The binder covers a largely nonpolar, mostly helical surface of a bacterial DUF433 domain-containing protein, along with the loop that follows the target's last helix. The binder is an 86-residue miniprotein that lays two helices across this patch. All structures and binding effects here are computed estimates that experiments would have to confirm.

Target sequence: MNLAERITIDPEICHGKPCIRGLRYPVESVLEWLASGMTIDDILADYEDLEREDILAALGYAARATHVKRLVHPAA

Starting binder: SNGEEEEEYEEYLKRLKLMKKILENLRKEFKELKKEEKESEGEDDEEKEEIEELLEEIKEDIAYLEEDIEEIEEILKEMREEEENQ

Modelled complex:
């Protein structure tokens, strides 16, 4: 299973947010844990359902989802 | 309006901070997997191939982030310069 296949979008799971392998682990929760100062090892120790490749998949998904198009300035 | 432009600027800053955090973690994991690859000499070919494939996926994500970070930093610079000219 490659990394991209680990991220699922199912309207019945977490309101259709991208989640890990159909589990109730949204990608944004992983990002919040990392932002709070947790390491990947900390996360894996706390959540037995998760694998290192799941965290890497969440990071790869987030990297692509943060793409920003150039904004158009409002007319004066 | 000025309020909308400041919110967009703050949104870009928030995204930049997140992208840099993601990049930091991916770079750390890439380094650890490269170390594992070297320590797996004598392992079977399938396990080594799986590590190499994972390294390539992470490398692509890193490259994507590095390009996007540079682009967002340019956007932020342009927004600051235009504000000074008004």

Each step is compared with the reference, the best design so far, which at first is the starting binder.

Is the E57Y variant predicted to bind better than the reference, worse, or the same? Worse. On the binder's second helix, E57 rests against target L3 and hydrogen-bonds to its backbone. Tyrosine keeps the packing but loses the bond, which probably accounts for the decline.

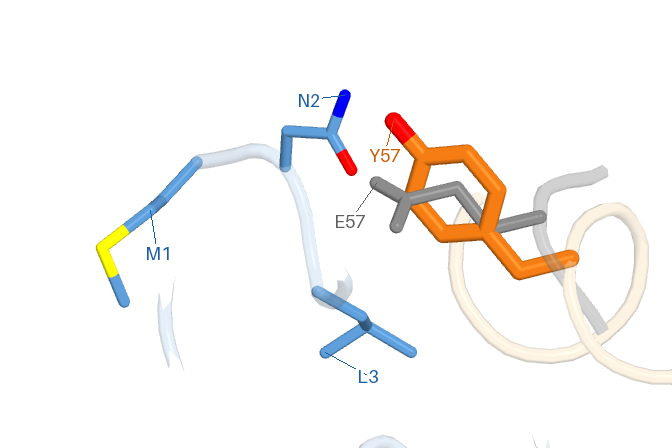
E57Y beside target M1, N2 and L3, with the old side chain gray, the new one orange and target residues blue. The close-ups each come from a single predicted structure, whose polar contacts are dashed; some don't hold up in repeat predictions, and the text doesn't count them.

Is I72M expected to enhance or reduce affinity? Neither. On the second helix, methionine reaches target V68 where isoleucine has no steady contact, but binder M19 loses touch with target T66. The two changes may cancel, and I72 stays.

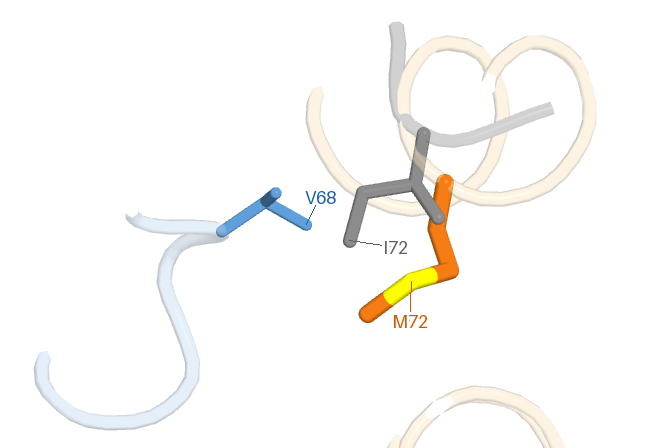
I72M with target V68.

Is predicted binding diminished in the N25Y variant? Yes, it is. N25, on the first helix, lies against target L34. Tyrosine keeps that contact and adds a hydrogen bond to the L34 backbone, but binder K21 comes away from L34. The larger ring may cost its neighbor more than the new bond returns.

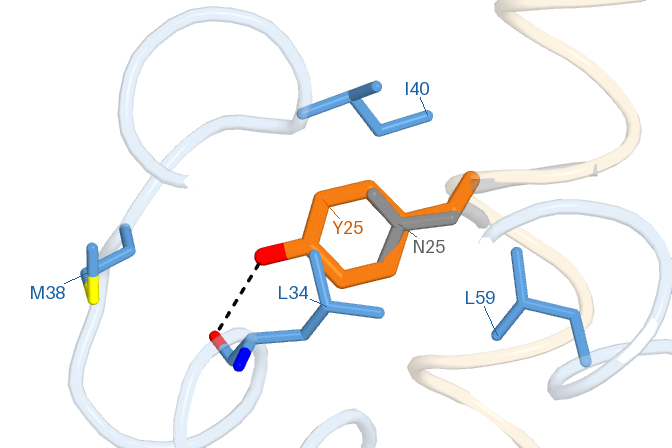
N25Y among target L34, M38, I40 and L59.

Should I22V/D61N be considered a predicted downgrade? No, it is essentially a lateral move, and the reference stands. On the first helix, I22 touches target L31, L59 and A62, while the shorter valine reaches only L59. On the second, asparagine keeps D61's contact with target G60 and adds a hydrogen bond to R64. A loss and a gain may be offsetting each other.

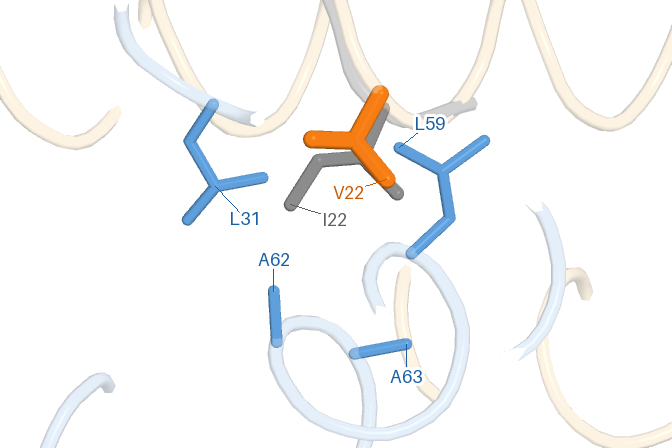
I22V with target L31, L59, A62 and A63.

Say we engineer E5D/L65K into the binder: is the forecast a gain, a loss or no real change? A large loss, with no reliable binding arrangement found. E5, near the binder's N-terminus, has no steady target contact, whereas L65 on the second helix sits against target A63. Putting a charge on that nonpolar spot is the likelier cause, though the substitutions are not tested separately.

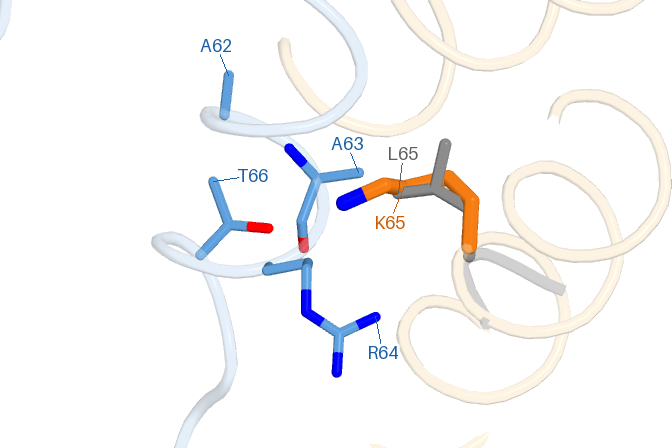
L65K, overlaid on the reference, with target A62, A63, R64 and T66.

Does M19S/E29Y come out better, worse or the same in predicted binding? Much worse, and the binder cannot be placed with confidence. Both positions are on the first helix. M19 lies against target T66, while E29 touches I40 and L56 and forms a salt bridge with R52. Serine has less reach and tyrosine has no charge, so either could be responsible.

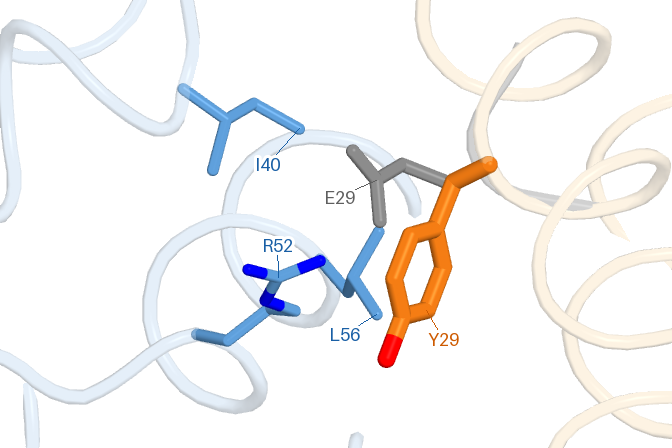
E29Y with target I40, R52 and L56.

Should we expect E8L/E82D to raise or lower affinity? Neither, so it is not carried forward. Neither glutamate has a steady target contact. Leucine, early in the first helix, picks up target L71 and V72, while aspartate at the far end of the second stays unengaged. Extra nonpolar contact at this fringe seems to add little.

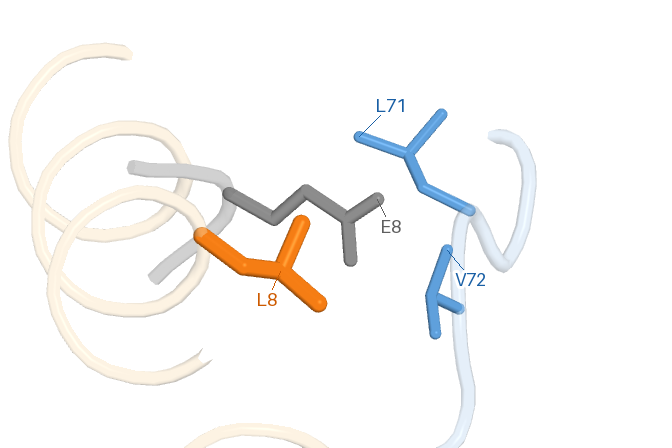
E8L with target L71 and V72.

Does M19Q/D61L diminish modelled binding? No, it enhances it, and the variant becomes the reference. Glutamine keeps methionine's contact with target T66. Leucine still covers target G60 and also lies against R64. Glycine has no side chain to pair with a carboxylate, so a nonpolar partner plausibly suits it better, helped by the arginine's hydrocarbon stem. The credit nevertheless belongs to the pair.

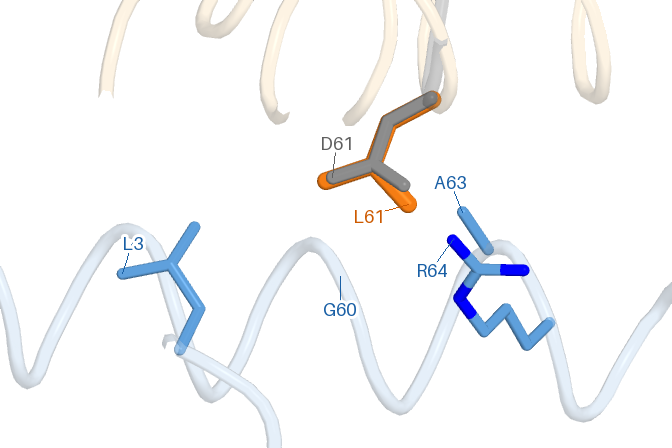
D61L among target L3, G60, A63 and R64.

Would E57L/E71D count as a downgrade in predicted binding? Yes, a large one, leaving no dependable model of the complex. Leucine's side chain cannot make E57's hydrogen bond to the backbone of target L3, the bond that E57Y also loses. Binder E71, later in the second helix, has no steady contact in the reference. That points toward position 57 without excluding a part for the aspartate.

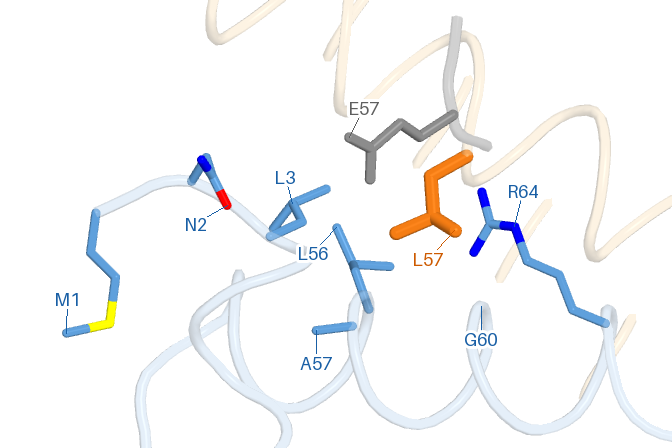
E57L with target M1, N2, L3, L56, A57, G60 and R64.

Suppose we introduce D68Y: is a gain, a loss or no real change expected? A large loss. On the second helix, D68 touches and hydrogen-bonds to target H67. Tyrosine contacts T66, H67 and V68 and bonds to the backbones of T66 and V68, while binder E8 gains target L71. However, the hydrogen bond to H67 disappears, as does binder Q19's contact with T66. The added contacts apparently cannot replace what a small carboxylate supplies.

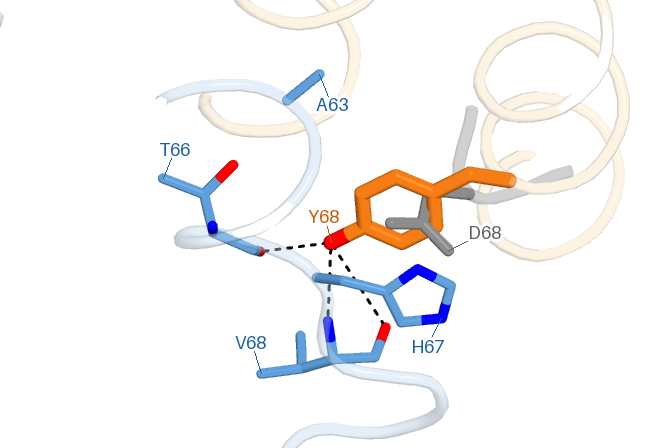
D68Y with target A63, T66, H67 and V68.

Is E71K predicted to be better than the reference, worse, or the same? Worse. Neither side chain makes a steady target contact, so the contacts do not explain it. An unfavorable positive charge near target R70 is one possibility.

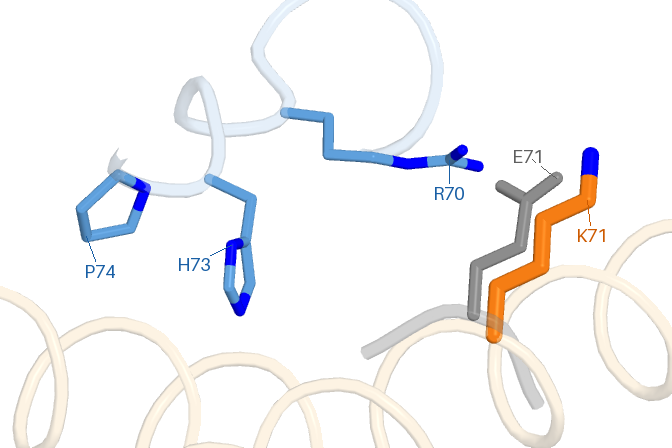
E71K with target R70, H73 and P74.

Is L54Q/L65Y expected to be affinity-enhancing or affinity-reducing? Strongly reducing. On the second helix, L54 packs against target L3 and L56, whereas glutamine only grazes R52 and E53. Tyrosine keeps L65's contact with target A63, and both touches L59 and bonds to its backbone.

The binder also shifts. Its L18 and K21 gain target A35, but Q19 loses T66, I22 loses A62, and E29 leaves L56 and approaches the like-charged D41. Lost nonpolar packing at 54, added bulk at 65, or both may be unseating it.

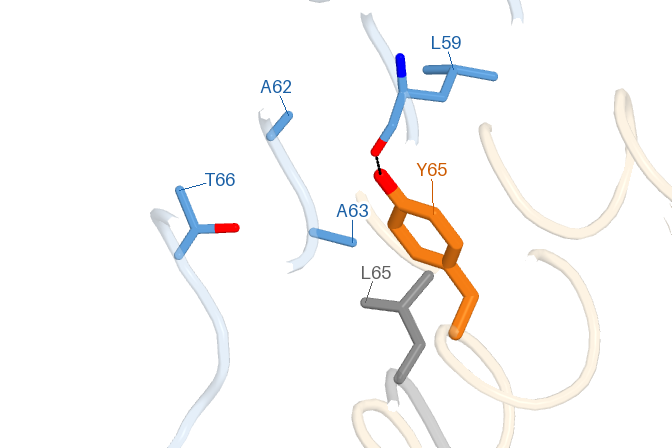
L65Y with target L59, A62, A63 and T66.

Is computed binding weakened by L18I/I58S? Yes, greatly. On the first helix, L18 touches target L31, while isoleucine meets T66 instead. On the second, I58 packs against target L56, which serine scarcely reaches. Binder L54 also loses target L3, and E57 loses its backbone bond there. A small polar residue at 58 may loosen this whole corner, but its effect is not isolated.

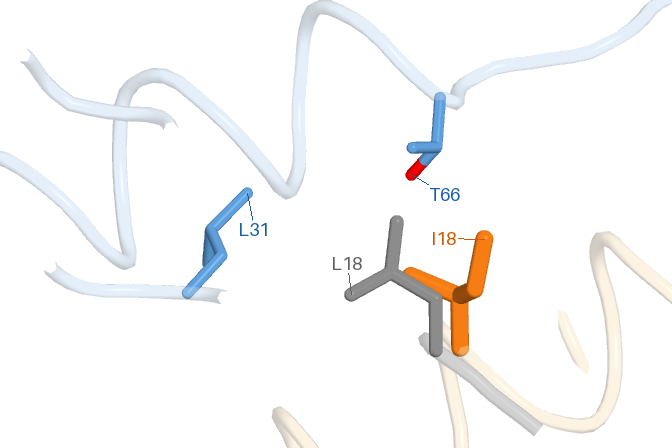
L18I with target L31 and T66.

Is E29Y on its own a predicted downgrade from the reference? Yes, a large one. Tyrosine retains target L56 but gives up I40 and the salt bridge with R52. Glutamate seems to suit this site because its stem packs while its tip pairs with the arginine. E29Y may therefore also be enough to explain the M19S/E29Y result.

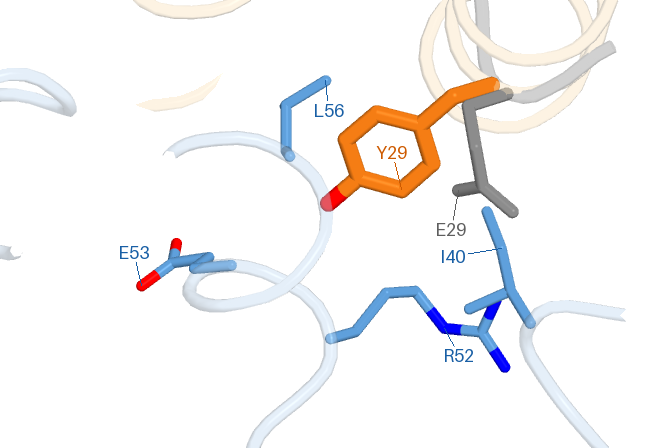
E29Y with target I40, R52, E53 and L56.

Say we put D68L into the binder: do we expect a gain, a loss or little change? A large loss, with no convincing placement on the target. Leucine is close to aspartate in size, but its side chain cannot hydrogen-bond to target H67. Together with D68Y, this suggests that the polar pairing matters and bulk alone is not the problem.

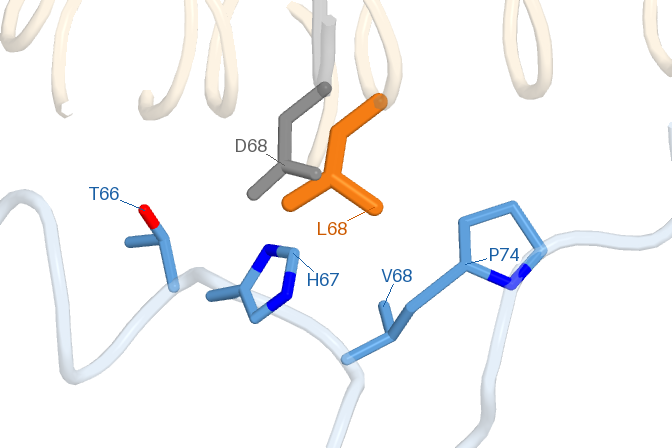
D68L, overlaid on the reference, with target T66, H67, V68 and P74.

Is predicted binding better, worse or the same with R15K? Better, and the substitution is kept. On the first helix, R15 hydrogen-bonds to the backbone of target T66. Lysine gives that up and lies against V68, while binder E71 gains a salt bridge with target R70. The slimmer side chain may let the target's loop settle more favorably against both helices.

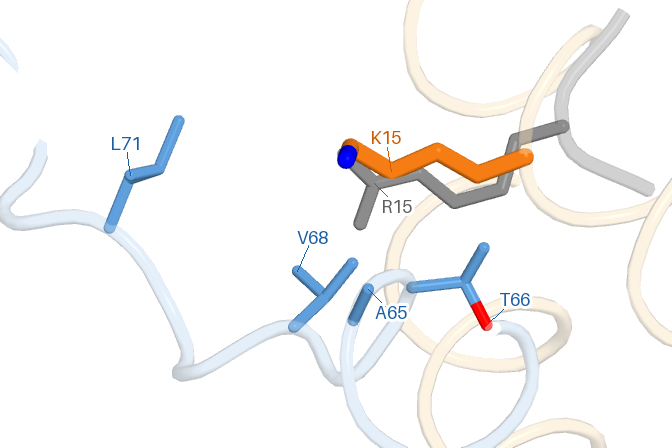
R15K with target A65, T66, V68 and L71.

The best design overall carries R15K, M19Q and D61L. It is predicted to bind far better than the starting binder, with a confidently modelled interface.

Final binder: SNGEEEEEYEEYLKKLKLQKKILENLRKEFKELKKEEKESEGEDDEEKEEIEELLEEIKELIAYLEEDIEEIEEILKEMREEEENQ

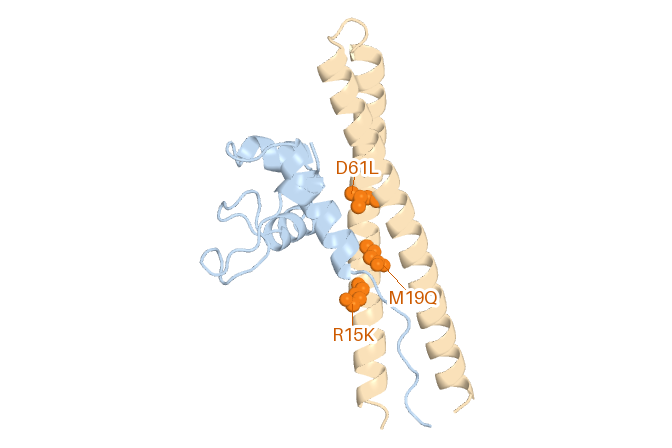
The final complex, with the target pale blue, the binder pale orange and side chains that differ from the start as orange spheres.

For this target, the predictions favor a nonpolar center held by a few specific polar contacts. Binder L18, I22, L26, L54 and L65 cover target L3, L31, L56, L59, A62 and A63, and isoleucine is best retained at 58. Leucine at 61, over target G60, is favored together with glutamine at 19, beside T66. Lysine is preferred to arginine at 15, next to V68.

Around that center, the predictions favor acidic side chains: binder E29 for target R52, E57 for the L3 backbone, D68 for H67, and E71, joined by E78, for R70. They argue against tyrosine at 25, 29, 57 or 68, leucine at 68 and lysine at 71. On the evidence of paired substitutions only, they also discourage polar or charged residues at 54, 58 and 65. Extra contacts alone are not expected to help, especially when they displace an existing polar partnership.